# Editing a minibinder against a clostridial HI0074 family subunit

The target, an HI0074 family nucleotidyltransferase substrate-binding subunit from Clostridia: MIEKRLLQRFEDFKNAFMRLKEAFDINIENDIIIDGIIQRFEFTFELAWKLIKDYIAYEGIVIIEKENK

The starting 94-residue minibinder: MKKMSLEELIGRLTILEQILEFLEENFGKSSKLVKEIIEILKELIKLARKIIRKKIKRRGYTKEEFRKIAKKELGKRFPDFDFDKFVDIIFAEE

The predicted pose of the binder on its target:
Amino acid sequence: MIEKRLLQRFEDFKNAFMRLKEAFDINIENDIIIDGIIQRFEFTFELAWKLIKDYIAYEGIVIIEKENK
Amino acid sequence: MKKMSLEELIGRLTILEQILEFLEENFGKSSKLVKEIIEILKELIKLARKIIRKKIKRRGYTKEEFRKIAKKELGKRFPDFDFDKFVDIIFAEE
């Protein structure tokens, strides 16, 4: 359950990253294109932050369970 | 529509670098998942640097103008951050 949710968050992060990376294939550089890239970066950053928080919480649970056994 | 400023971009890049360092120090031997996260974060940091370069070029900032802005706006928030090295990295990348 927790591991499955963590993997779902990772997939969301990876997908956002790939969309951001694809935007760099656009050879036209104007304010609209750059603003679009920045918005994709902001979205990817938010997902990275959420993923890292969830990963740390997951690792804390796993460590505690191993010590109790 | 709220635009992310150059200052905000630099701050987010700094946070990503701190997250990467934290993960490598504390979980570098951990699962396959964290290794994949680390690799994507390295690439994301490279893309963030590219975004900052694009914004600098569009605005026409010189290296010295950018250095002054970064130190003045962010030096209080990130007193231990090496802004001179950061500026050198930004202006050296092709």

The site is largely helical and hydrophobic, with target F10, F13, F17, F24, F41, F45 and W49 exposed to the binder and acidic E29, D31 and D35 at one end. The binder engages it mainly through its N-terminal loop and first two helices.

All structures are computed, and every statement about binding is a prediction from the modeled interface, with nothing measured. Each design is compared with the parent sequence, the best so far, and edited residues always belong to the binder.

## Design 1: M4→L, I40→L, I51→T

Loop residue M4 contacts target I38, F41 and E42. In helix 2, I40 meets target F10, F13, K14 and F17, and I51 meets target F24, I37, I38 and F41. The design ranks about level, so the parent sequence stays. Each new side chain loses some aromatic contact, while binder R12 gains a salt bridge to target E42, possibly compensating.

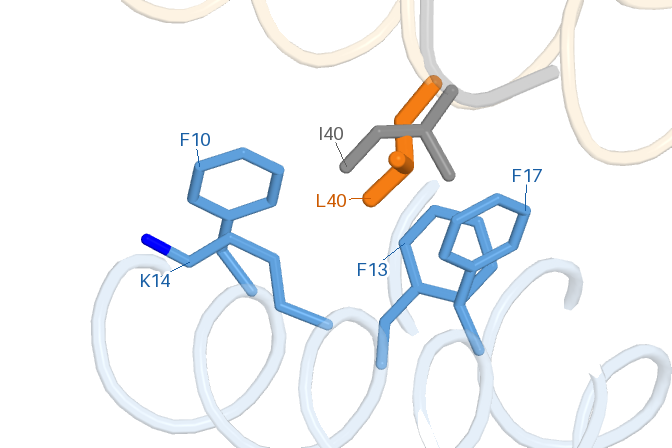
I40→L beside target F10, F13, K14 and F17, with the old side chain gray, the new one orange and the target blue. Throughout, dashed lines are the polar contacts of just the one model drawn; some don't hold up in repeat predictions, and the text doesn't count them.

## Design 2: L9→I, L41→R

L9 in helix 1 rests against target I38 and F41, while L41 in helix 2 only grazes target F13, A48 and I52. This pair ranks far worse, with no reliable binding pose. Arginine may bring an unpaired charge into greasy surroundings, though altered branching at position 9 could also matter.

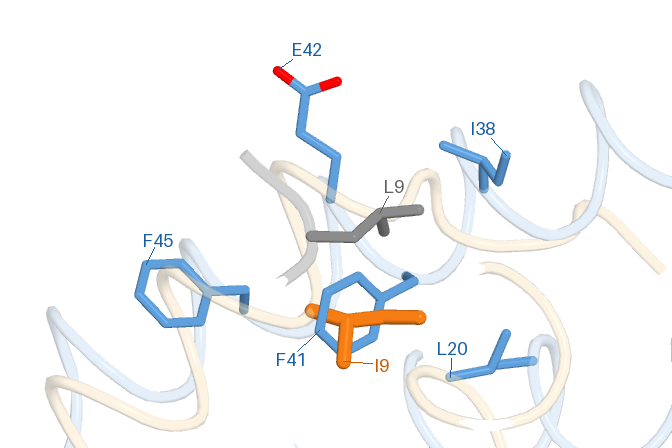
L9→I, overlaid on the parent's pose, near target I38, F41 and F45.

## Design 3: I40→L, K54→L, R58→Q

I40 lies against target F10, F13, K14 and F17. Farther along helix 2, K54 contacts target F24 and I34 and pairs with E29, while R58 contacts target N30 and I34 and pairs with D31. The result ranks better and becomes the parent sequence.

L40 keeps the same partners, L54 reaches target I28, and Q58 touches target D31 and hydrogen-bonds to D35. Exposed salt bridges often contribute little, which may explain why both can be traded for a nonpolar contact and a hydrogen bond.

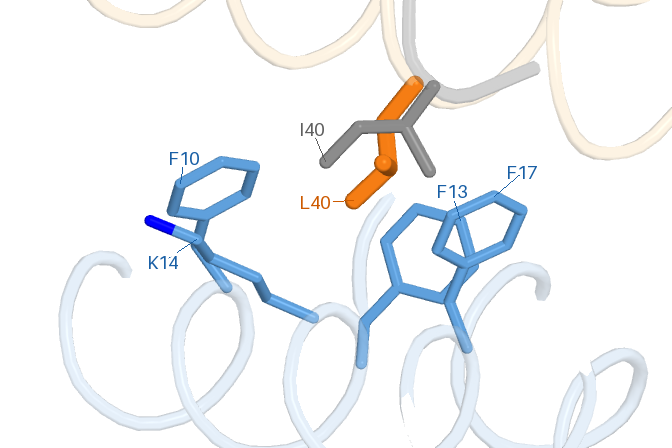
I40→L among target F10, F13, K14 and F17.

## Design 4: K3→R, E43→L, L44→K

Loop residue K3 touches target D35. In helix 2, E43 touches target F17, and L44 sits among target F13, F17, F41 and T44. The design ranks far worse, and its placement becomes uncertain. Burying lysine's charge among phenylalanines is a plausible cause, although that edit is not tested alone.

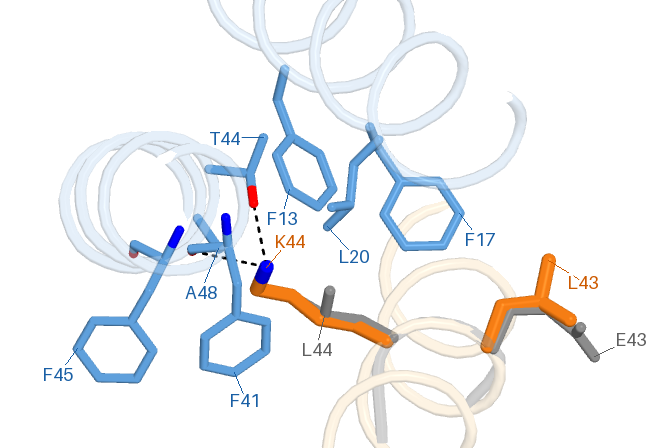
L44→K and E43→L near target F13, F17, F41 and T44.

## Design 5: K3→R, L33→K

K3 meets target D35, and L33, early in helix 2, covers target L6, L7 and F10. Together the edits rank worse. Neither new residue holds a stable target contact, and lysine probably prefers solvent to the nonpolar patch that leucine covers.

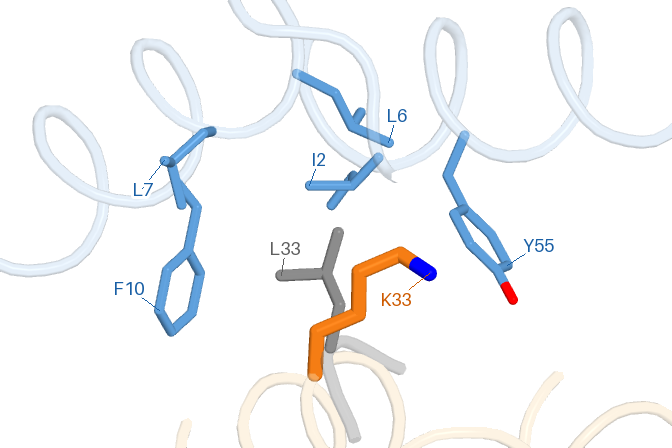
L33→K beside target L6, L7 and F10.

## Design 6: L9→Q, I19→F, E43→D

L9 contacts target I38 and F41, I19 in helix 1 contacts target W49 and I52, and E43 contacts target F17. The ranking is far worse, and no dependable pose emerges. Glutamine adds polarity to a hydrophobic contact, phenylalanine may crowd its neighbors, and aspartate favors helices less than glutamate, so any could contribute.

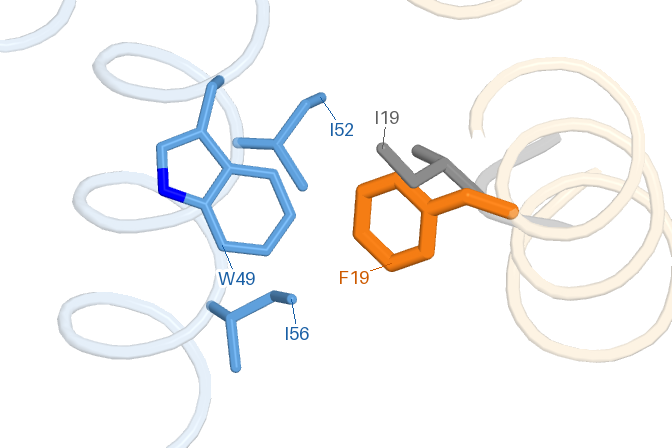
I19→F, overlaid on the parent's pose, near target W49, I52 and I56.

## Design 7: K3→I, I51→T

K3 touches target D35, while I51 now meets target F24, I37 and F41. This design ranks better, and both edits pass into the parent sequence.

I3 contacts target D35, I38 and Q39, and T51 contacts only target I38. Binder L54 leaves target I28 and gains E29, I34 and I37. Isoleucine may anchor the loop while the smaller threonine lets helix 2 settle, but their shares cannot be separated.

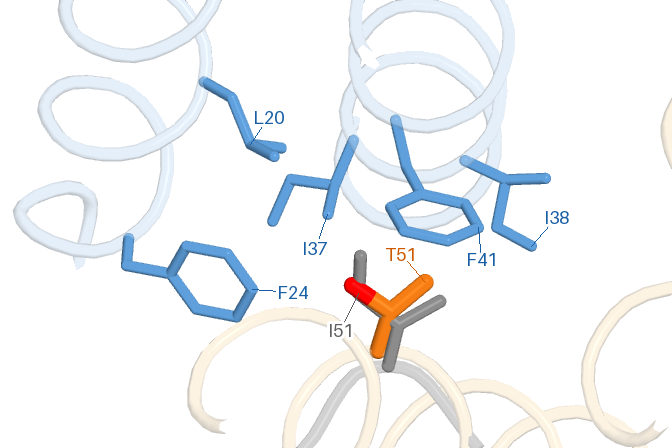
I51→T near target F24, I37, I38 and F41.

## Design 8: R12→F, F22→A, L47→Q

In helix 1, R12 lies along target F41 and F45, and F22 touches target I56. L47 in helix 2 meets target F17, L20, K21 and F24. The combination ranks far worse. F12 keeps arginine's partners, but A22 leaves the interface, Q47 loses target F24, and a salt bridge from binder K57 to target E29 disappears. Reduced hydrophobic coverage probably contributes.

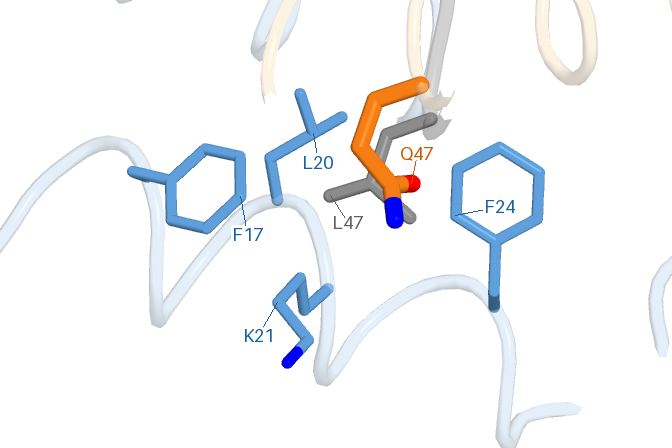
L47→Q beside target F17, L20, K21 and F24.

## Design 9: R12→A, L40→F, K50→R

R12 contacts target F41 and F45, L40 contacts target F10, F13, K14 and F17, and K50 in helix 2 contacts target F24. These edits rank worse. Each replacement keeps its partners, and although binder L9 loses target I38, other contacts form. The contacts give no clear explanation.

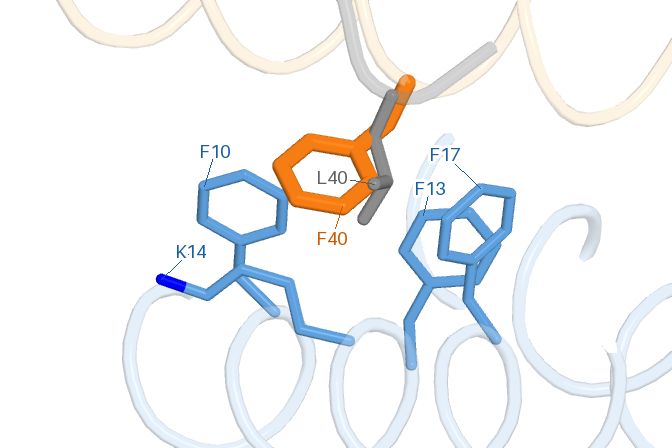
L40→F among target F10, F13, K14 and F17.

## Design 10: L16→F, E43→I

L16 in helix 1 faces target F41 and F45, and E43 borders target F17. The variant ranks worse. I43 still touches target F17, and F16 additionally reaches target A48, but binder I15 loses target W49. The larger ring may push helix 1 out of its fit.

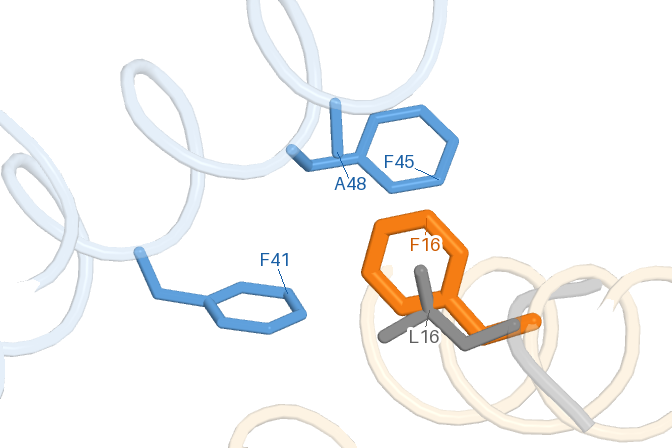
L16→F against target F41, F45 and A48.

## Design 11: K2→Y, E36→D, L54→I

Loop residue K2 brushes target E42, E36 in helix 2 touches target F10, and L54 meets target F24, E29, I34 and I37. The design ranks worse than the parent sequence. Y2 stays marginal and D36 keeps target F10. I54 trades target F24 and E29 for I28, and binder K57 loses its salt bridge, suggesting a poorer fit at this end of the helix.

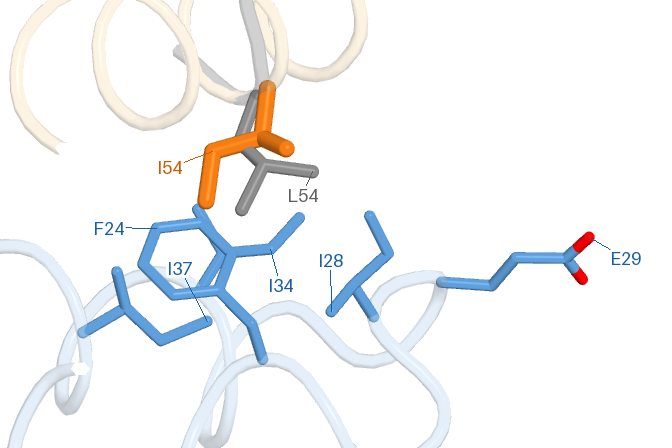
L54→I near target F24, I28, E29, I34 and I37.

## Design 12: M4→Q, I15→T, Q58→R

M4 contacts target I38, F41 and E42, and I15 in helix 1 contacts target F45 and W49. Q58 touches target I34 and hydrogen-bonds to D35. This set ranks far worse. R58 forms a salt bridge with target D35 and T15 keeps its partners, but Q4 disengages and binder I3 and L9 lose contacts. Loosening of the N-terminal region likely outweighs the added charge pairing.

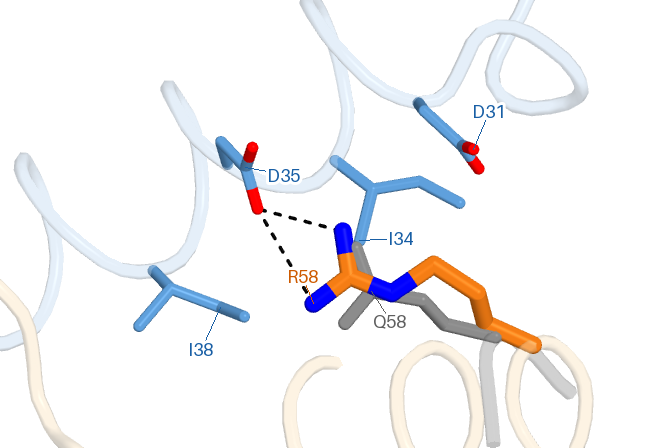
Q58→R beside target D31, I34 and D35.

## Design 13: L23→D, L33→S, L47→H

L23 in helix 1 skims target I52 and Y55. L33 covers target L6, L7 and F10, and L47 meets target F17, L20, K21 and F24. The outcome is a far worse rank, without a trustworthy pose. Replacing these leucines with polar residues presumably removes too much nonpolar surface.

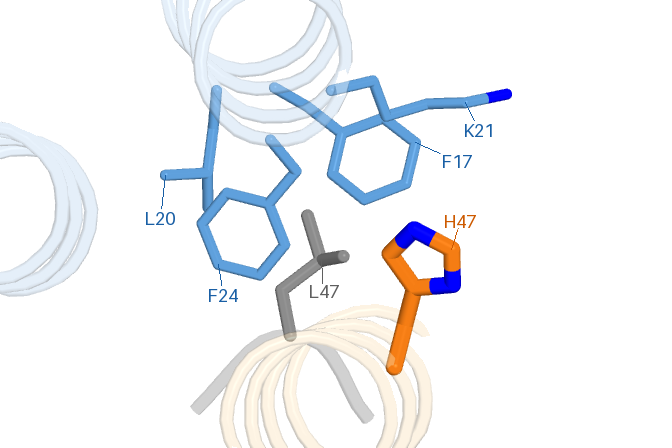
L47→H near target F17, L20, K21 and F24.

## Design 14: I19→G, V87→T

I19 rests on target W49 and I52, whereas V87 in helix 4 has no persistent target contact. The pair ranks far worse, and the pose shifts. G19 only brushes target W49, and T87 remains off the interface. Glycine probably leaves a gap and destabilizes helix 1, though threonine could also affect the fold.

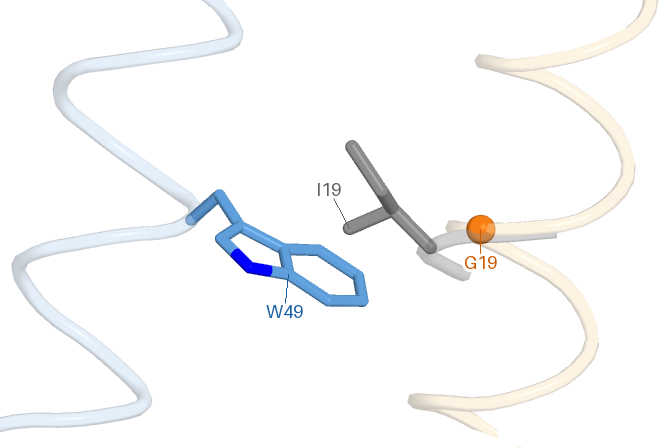
I19→G near target W49, with the old binder overlaid on the new pose.

## Design 15: R12→Y, L23→F, K55→L

R12 lies along target F41 and F45, L23 skims target I52 and Y55, and K55 in helix 2 touches target I38. The edits rank worse. Y12 and L55 keep their partners, and F23 engages target I52, Y55 and I56. However, binder L9, I15 and L54 each lose contact with a partner, so added bulk may disturb the surrounding fit.

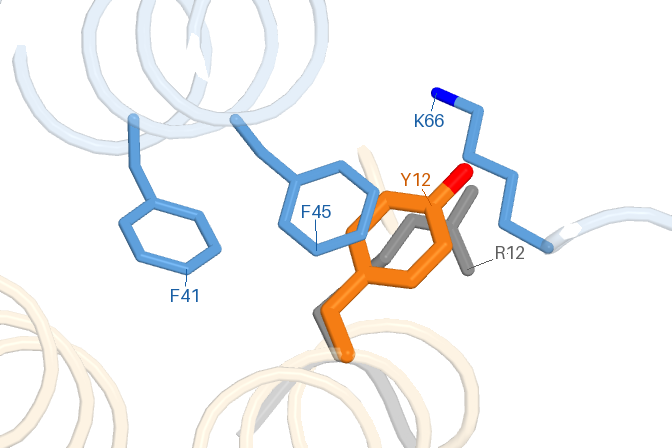
R12→Y beside target F41 and F45.

## Design 16: I15→V, V34→I

I15 contacts target F45 and W49, and V34 in helix 2 contacts target Y55. The rank is essentially unchanged, and the parent sequence is kept. Both replacements retain their partners, consistent with tolerance for small aliphatic swaps here.

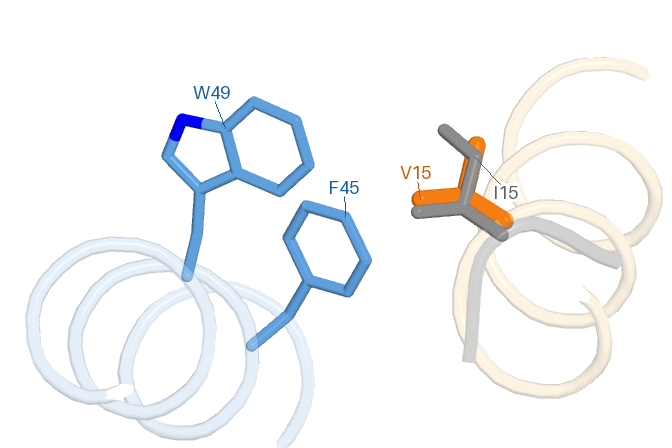
I15→V against target F45 and W49.

## The final design

Design 7 is the overall best, carrying K3→I, I40→L, I51→T, K54→L and R58→Q. It ranks far better than the start, and its interface is predicted with confidence.

Final sequence: MKIMSLEELIGRLTILEQILEFLEENFGKSSKLVKEIIELLKELIKLARKTIRLKIKQRGYTKEEFRKIAKKELGKRFPDFDFDKFVDIIFAEE

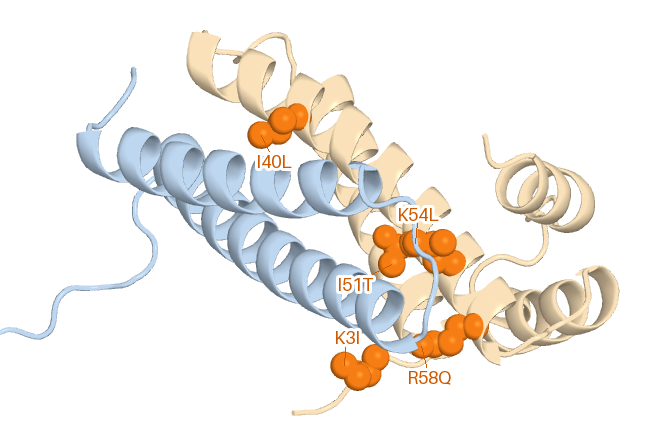
The final complex, with the target pale blue, the binder pale orange and side chains that differ from the start as orange spheres.

## What this target wants

The predictions favor a continuous, mostly aliphatic binder face, although grouped edits leave each position's role an inference. On helix 2, leucines at 33, 40, 44 and 47, together with I37, cover the target from L6 to F24. On helix 1, L9, L16, I19 and a small branched residue at 15 meet target I38, F41, F45, W49 and I52, with F22 reaching target I56. Binder R12 lies along target F41 and F45, and every design replacing it ranks lower.

Near the acidic end, the models favor hydrophobic binder I3, M4 and L54, a small T51, and Q58 hydrogen-bonding to target D35, with binder K57 pairing with target E29. Extra salt bridges do not ensure stronger predicted binding.

The predictions argue against polar or charged residues at binder positions 4, 9, 33, 41, 44 and 47, and against stripping side chains from 19 or 22. Designs adding aromatic rings at 12, 16, 19, 23 or 40 also rank worse, suggesting that this phenylalanine-rich target prefers closely fitting side chains to larger ones.